# A minibinder against a GPP34 family phosphoprotein

The target is a GPP34 family phosphoprotein from Actinomycetes, or possibly one domain of it. The site combines arginine-rich helices, polar loops and strands bearing hydrophobic side chains.

Target sequence: MTDPAAALMLPEEVLLLSLNPVSGSRLCQGRFLQYAVAGAALAELELSGHIAEERGRAVVTHPIPPGDPLLADALASLGVSAKGRRAGSPRVRAWVRRAARRQEEEWLARLIERGALRAETRRFLGFVPYHRFPAGQAERSTEVRQRFDAALHAGLPTPRERKLAALVAAAGVTSRLYPSWDQRSVRRSLRRLVHEEWTALAVYRNVREDRASQSGGGG

Starting binder, 63 residues: MSLYDFYSAVNGSAFYLRDRLDDSDDSDDADTRRDAAILRILERIYQYLDRNFGPYFAYYARQ

Folding the sequences together gives this model.
Amino acid sequence: MTDPAAALMLPEEVLLLSLNPVSGSRLCQGRFLQYAVAGAALAELELSGHIAEERGRAVVTHPIPPGDPLLADALASLGVSAKGRRAGSPRVRAWVRRAARRQEEEWLARLIERGALRAETRRFLGFVPYHRFPAGQAERSTEVRQRFDAALHAGLPTPRERKLAALVAAAGVTSRLYPSWDQRSVRRSLRRLVHEEWTALAVYRNVREDRASQSGGGG
Amino acid sequence: MSLYDFYSAVNGSAFYLRDRLDDSDDSDDADTRRDAAILRILERIYQYLDRNFGPYFAYYARQ
């Protein structure tokens, strides 16, 4: 049962790493997880050769869409401006912000359909609903976490592993995965890696923008 | 409800309200103003808890 792990895509791995498998709670602020899932869709498109980054923009380099419908939708959305017109290559940071909600919804729905996660609705103080996504009967969270820990121990040898690590670091998830004092060098190196991966950097910049807005009285 | 569960619920509730507000047709009715006011409160509570108790919550998230 160990081979199916290679079938998971980066947006799915980001979700599985960023949700507590028992409680289903998010390990970071919910909007930051949405950014990381959107960044992961771009990273998957880069790995498959469909896009590249040029001066902060996502450029389509391969016109034939991928077979995966969620990736095909993400690729197609790169050609549409905020006003709905055909545009060239969007700024990655803007696309990540714009696409984040839909991307998380679609990839999360796939994991729920496949039984990797369950959706639970709860109410805060009896009236504000909120959702949790604990592991389902076809759970993959343990497998993904063990593989991620092993990849970090091995020094992140592949581009796929580096992109995943950078994306979850950009969202602030790694401080929850590796919180101990003696893990501080891991956290520091992952923070550096964020700046080396253009998808994760776009996520990080949206996170930083939101944090500045939240603390500066914006809102 | 544990402090961690409260922290987690605040995060989830703020996220739900922001998503609902992003979906609205930008109407300025009483329900939208109420949701926006609640969202501002929840975000401030979340930021306070995360900033001041983050290492504690990280420990319990691993349990």
């Amino acid at each position: 049962m160990t081979d199916p792990a290679a079938a998971l895509m980066l947006p799915e791995e980001v979700l599985l790493l960023s949700l507590n498998p028992v409680s289903g709670s998010r390990l970071c602020q919910g909007r930051f997880l949405q950014y990381a899932v959107a960044g992961a869709a771009l990273a998957e498109l880069e790995l498959s050769g469909h896009i590249a980054e040029e001066r902060g923009r996502a450029v389509v380099t391969h016109p034939i869409p991928p077979g995966d419908p969620l990736l095909a939708d993400a690729l197609a959305s790169l050609g549409v401006s905020a006003k709905g017109r055909r545009a060239g290559s969007p700024r990655v940071r803007a696309w990540v912000r714009r696409a984040a909600r839909r991307q998380e919804e679609e990839w999360l729905a796939r994991l729920i359909e496949r039984g990797a996660l369950r959706a639970e609705t709860r109410r805060f103080l009896g009236f504000v609903p909120y959702h949790r996504f604990p592991a389902g009967q076809a759970e993959r969270s343990t497998e993904v976490r063990q593989r991620f820990d092993a990849a970090l121990h091995a020094g992140l040898p592949t581009p796929r592993e580096r992109k995943l690590a950078a994306l979850v670091a950009a969202a602030g998830v790694t401080s929850r995965l590796y919180p101990s004092w003696d893990q501080r060098s891991v956290r520091r190196s992952l923070r550096r890696l964020v700046h080396e991966e253009w998808t994760a950097l776009a996520v990080y910049r949206n996170v930083r923008e939101d944090r500045a807005s939240q603390s500066g009285g914006g809102g | 409800m544990s402090l961690y569960d409260f922290y987690s619920a605040v995060n989830g509730s703020a996220f739900y309200l922001r998503d609902r507000l992003d979906d609205s047709d930008d109407s300025d009715d009483a329900d939208t103003r109420r949701d926006a006011a609640i969202l501002r409160i929840l975000e401030r509570i979340y930021q306070y808890l995360d900033r001041n108790f983050g290492p504690y919550f990280a420990y319990y998230a691993r349990q």

None of these binders has been made or assayed, so all structures and binding effects are predictions.

## Helix 1 and the target's arginines

In trial 1, F15L+I38L+R62Q is predicted to favor complex formation strongly, and becomes the working design. On helix 1, L15 keeps phenylalanine's packing against target R26, G30 and R31 but not Q34. On helix 2, L38 newly grazes target F127 and V128, while Q62 trades packing on target P179 for a faint contact with R145. The smaller residue 15 may fit better, though this trial cannot apportion credit.

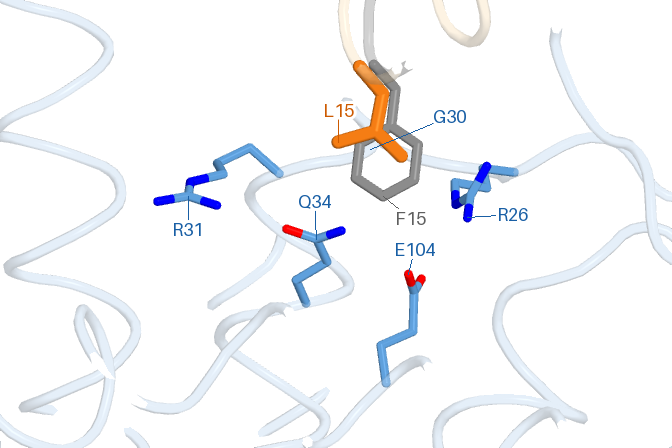
F15L beside target R26, G30, R31 and Q34, with the old side chain gray, the new one orange and target residues blue. Here and below, any dashes link polar atoms that lie close in one sampled model; the discussion ignores those that don't recur across predictions.

In trial 2, Y4R+A9E+R18L+D50P pushes predicted binding sharply downward. The variant has no reliable pose, leaving only the old contacts as clues. A9E puts charge where alanine meets target F124 and Y130, and D50P removes a salt bridge to target R176 and may distort helix 2. Binder Y4 and R18, which touch target S23 and R31 respectively, also go.

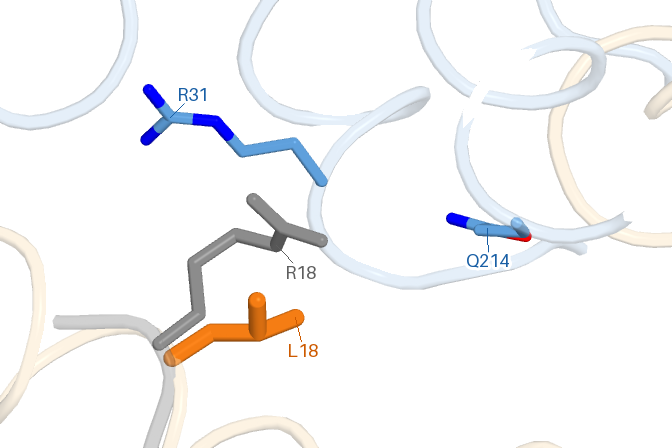
R18L near target R31 and Q214, with the variant laid onto the working design's pose.

Applied in trial 3, D22E yields a tighter predicted binder and is kept. The longer acid gives up a salt bridge to target R31 and only brushes R31 and R101, while binder Y7 loses its hydrogen bond to target R176. These contacts do not explain the gain.

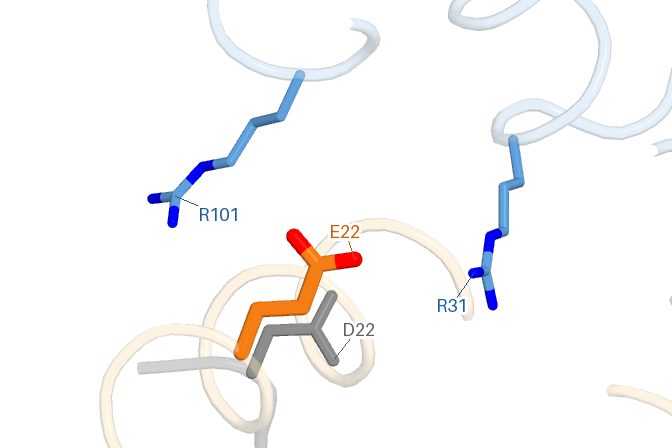
D22E beside target R31 and R101.

Trial 4 builds L15N+R18Q+D19Q+E43L from the working design, and its predicted binding is about the same. N15 retains packing only on target G30, and Q19 stays on target R101 but loses a hydrogen bond to Q34. Q18 removes a positive charge beside target R31, perhaps offsetting those losses. L43 lies against target Q214, as the glutamate does. The set is not adopted.

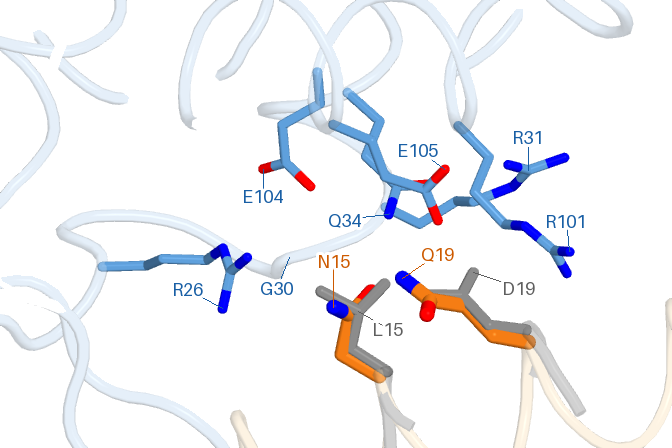
L15N+D19Q near target G30, R31, Q34 and R101.

## The loops and strands flanking helix 1

Following S8E+S13A+D31E+E43L in trial 5, the binder is expected to hold the target more tightly, and all four substitutions are carried forward. E8 turns serine's hydrogen bond with target R132 into a salt bridge, as binder D5 loses its own, and bonds to target S23 as well as S25. A13 offers a nonpolar, helix-favoring side chain to the same target F124 and V128. L43 adds packing on target Q29, while binder residue 31 stays off the interface. Several changes could contribute, and none is isolated.

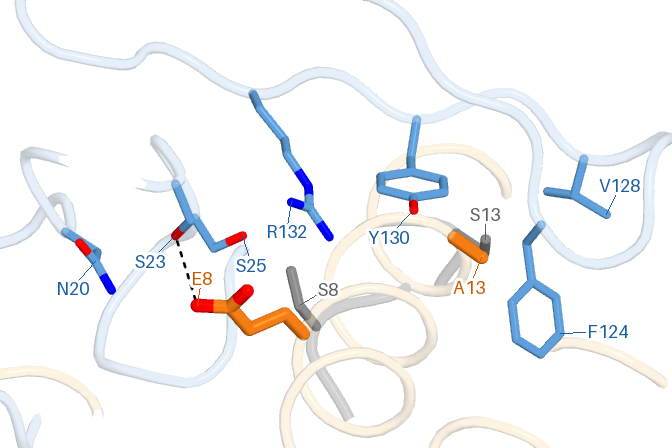
S8E+S13A with target S23, S25, F124, V128 and R132.

For A14Q in trial 6, predicted affinity shows no real departure from the working design, which keeps alanine. A14 has no steady contact, and glutamine only skims target Q29 and G30. Gains at binder N11 and E22 may balance losses at Y59.

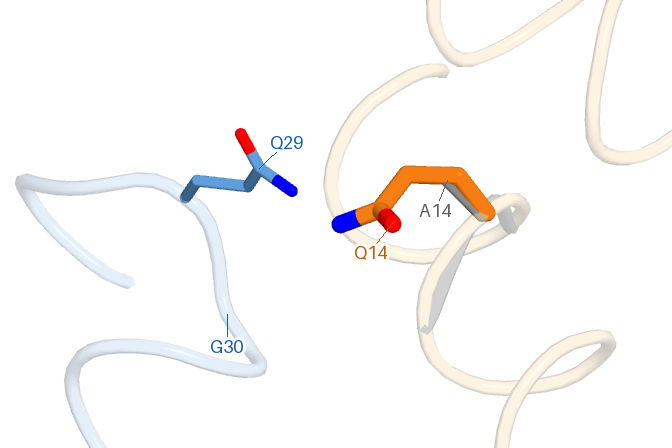
A14Q beside target Q29 and G30.

In trial 7, A9P+L15S+D19P is predicted to disfavor complex formation strongly. P9 still meets target F124 and Y130, and S15 hydrogen-bonds to the backbone of target G30 but packs less widely than leucine. P19 loses aspartate's polar links to target Q34 and R101. Proline cannot donate a backbone hydrogen bond, so two of them plausibly also destabilize helix 1.

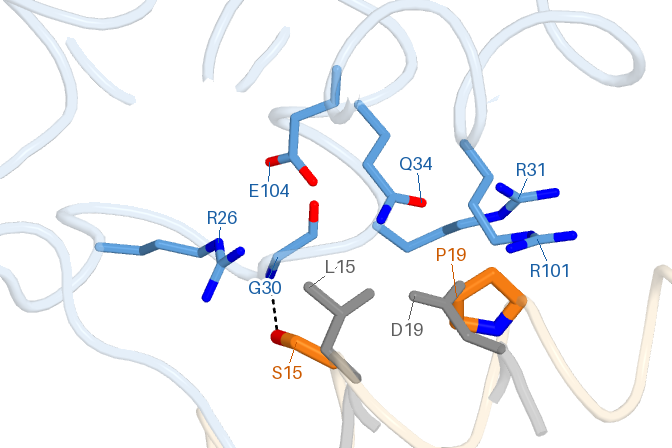
L15S+D19P near target G30, R31, Q34 and R101.

In trial 8, Y4F+E8P+V10I+D23N moves modelled binding downward. F4 lacks the hydroxyl to bond with target N20, and P8 loses the polar contacts with target S23, S25 and R132. Binder N23 reduces a salt bridge with target R101 to a hydrogen bond, whereas I10 preserves packing on target F124. The thinner polar network is a likely cause.

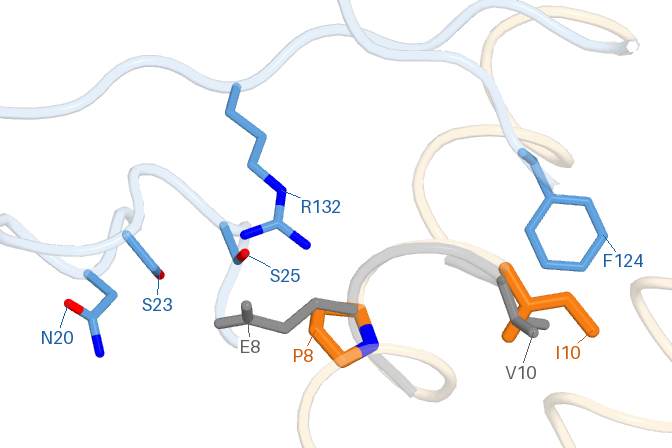
E8P+V10I with target S23, S25, F124 and R132.

Applied alone in trial 9, L15F yields a much looser predicted binder. The ring reaches target Q34 but leaves R31, and hydrogen bonds vanish from binder N11 to target G30 and from binder D19 to target Q34. This reversal isolates position 15, where a bulky ring seems to disturb its neighbors' polar contacts.

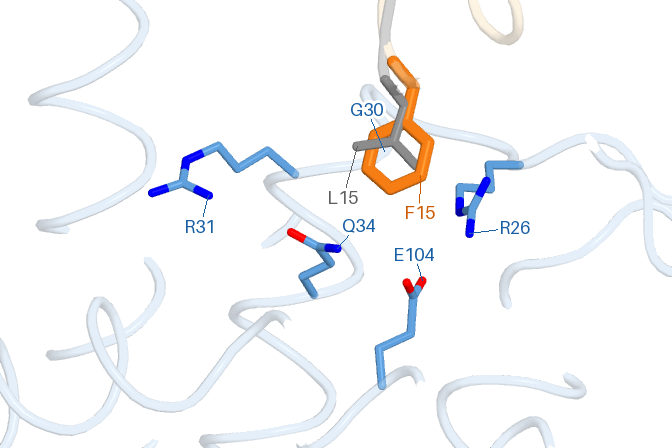
L15F against target R26, G30, R31 and Q34.

Trial 10 builds E8N+N11E+A61G from the working design, and the variant is the weaker predicted binder. Neutral N8 holds target S25 but loses S23 and R132. E11 gains a salt bridge to target R26 and keeps the bond to G30, yet loses the one to the C28 backbone. The G61 backbone bonds to target N20, which alanine only grazes. The new links apparently fail to repay the losses.

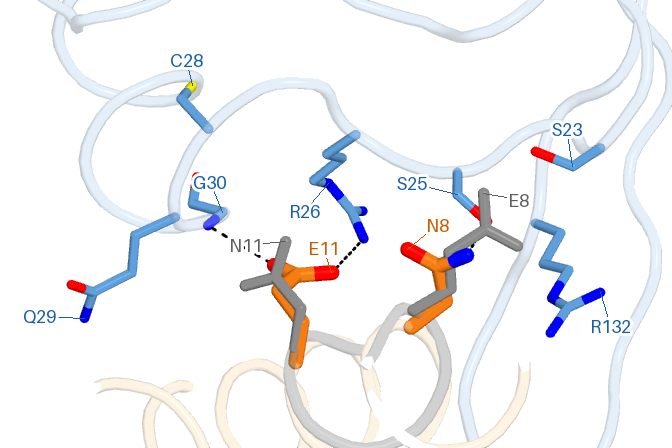
E8N+N11E near target S25, R26, C28, G30 and R132.

Following N11Y+A13I+R44Y in trial 11, the design is expected to bind far less tightly, and no dependable pose emerges. In the working design, N11 bonds to the target backbone at C28 and G30, R44 does so at G217, and A13 nestles against target F124 and V128. Tyrosine and branched isoleucine may not fit these close approaches.

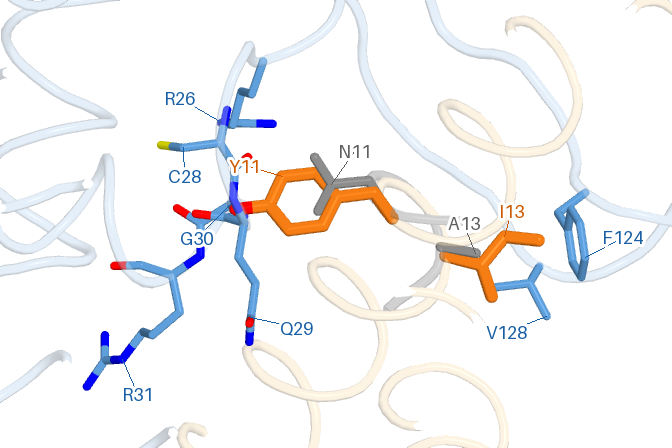
N11Y+A13I laid onto the working design's pose, near target C28, G30, F124 and V128.

## Helix 2 and its partner helix

For Q47K+D50Q+Y59Q in trial 12, computed affinity declines. K47 still bonds to target Q214, now through that residue's backbone, and adds S215. However, Q50 forfeits the salt bridge to target R176, and Q59 loses tyrosine's hold on target P179 and S180, which probably loosens this end of helix 2.

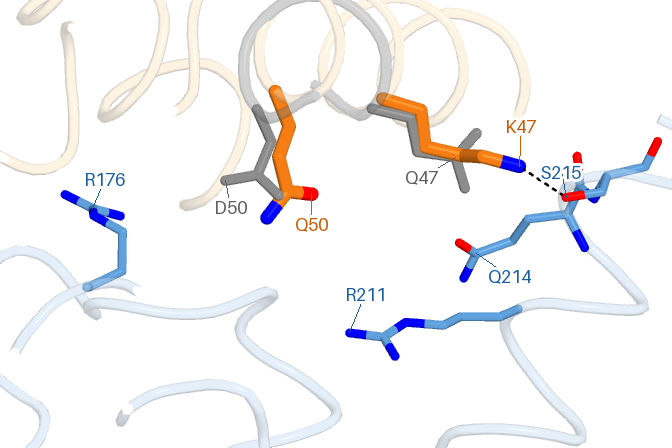
Q47K+D50Q with target R176, Q214 and S215.

In trial 13, L17K+L43F+D50E is predicted to disfavor complex formation greatly. All three positions keep their target partners: V128 for K17, Q29 and Q214 for F43, and R176 for E50. The contacts thus explain little, although placing lysine's charge by a hydrophobic strand could be costly.

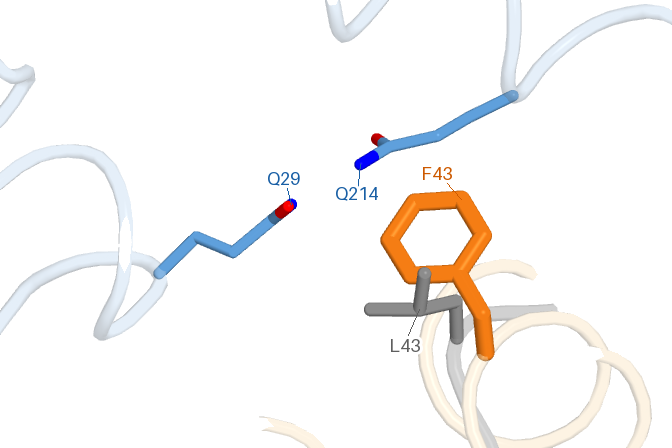
L43F beside target Q29 and Q214.

In trial 14, L15F+D19N+Y46E pushes predicted binding downward. F15 again exchanges target R31 for Q34, and binder N11 again loses its bond to target G30. N19 cannot form the salt bridge to target R101, and E46 surrenders tyrosine's packing and hydrogen bond at target Q29. The decline is milder than with L15F alone, for reasons that remain unclear.

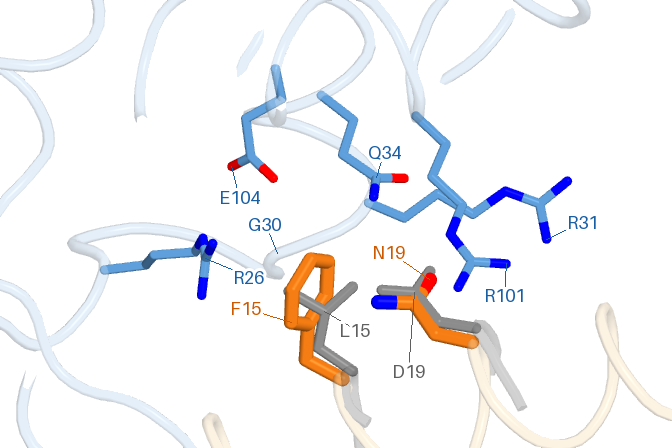
L15F+D19N near target G30, R31, Q34 and R101.

Applied in trial 15, E8K+R18D+R44N yields a far looser predicted binder with no trustworthy pose. K8 would face target R132 with a like charge, and N44 may be too short to reach the backbone of target G217. D18 might suit target R31 and R97, but any benefit is hidden.

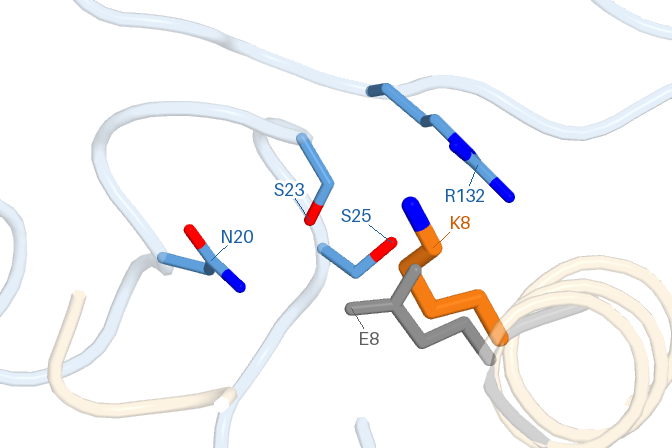
E8K laid onto the working design's pose, near target S23, S25 and R132.

Trial 16 builds R44L+D50W+G54Q from the working design, giving a much weaker predicted binder. L44 loses the hydrogen bond to target G217, W50 merely leans on target R176 where aspartate pairs with its charge, and Q54 loses glycine's slight contact with that arginine. Packing seems a poor replacement for these polar links.

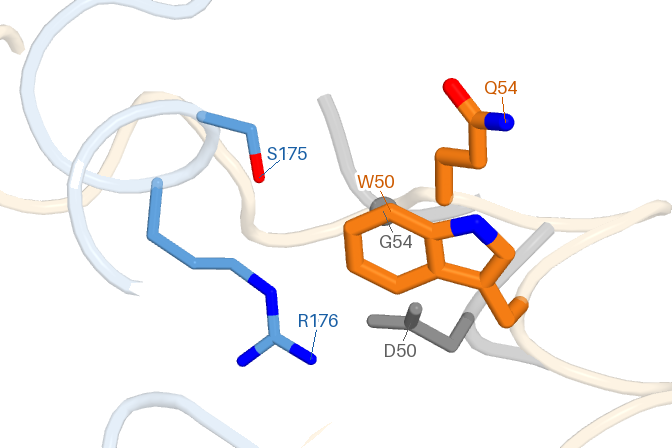
D50W+G54Q beside target S175 and R176.

Following L17I in trial 17, the binder is expected to hold about as tightly as the working design, and leucine stays. Both isomers rest on target V128, suggesting that this contact tolerates a change in branching.

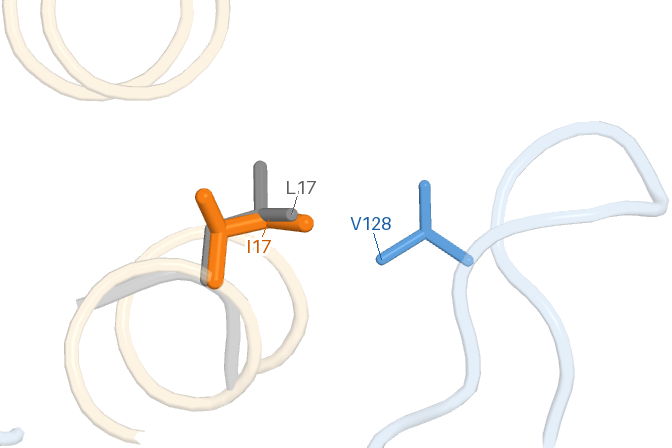
L17I against target V128.

## The whole interface

The best design is that of trial 5, carrying S8E+S13A+F15L+D22E+D31E+I38L+E43L+R62Q. Its interface is confidently modelled, and it is predicted to bind far better than the starting design.

Final sequence: MSLYDFYEAVNGAALYLRDRLEDSDDSDDAETRRDAALLRILLRIYQYLDRNFGPYFAYYAQQ

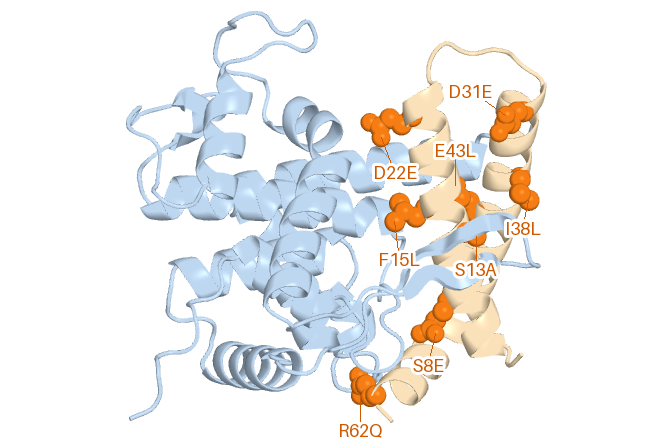
The final complex, with the target pale blue, the binder pale orange and side chains that differ from the start as orange spheres.

On helix 1, the predictions favor leucine over phenylalanine at 15 and glutamate over aspartate at 22, and accept leucine or isoleucine at 17. The other preferences are inferred from contacts and grouped substitutions. The hydrophobic patch around target F124, V128 and Y130 suits alanines at binder positions 9 and 13, flanked by F6 and V10. The target's arginines suit acids, with binder E8 facing R132, D19 and D23 facing R101, and D50 facing R176. Binder N11, R44 and Y46 supply hydrogen bonds to the target backbone, and Y59 covers target P179 and S180. The predictions argue against prolines within the helices, charges on the hydrophobic patch, a positive residue at 8, and bulky side chains at 11, 13 and 15.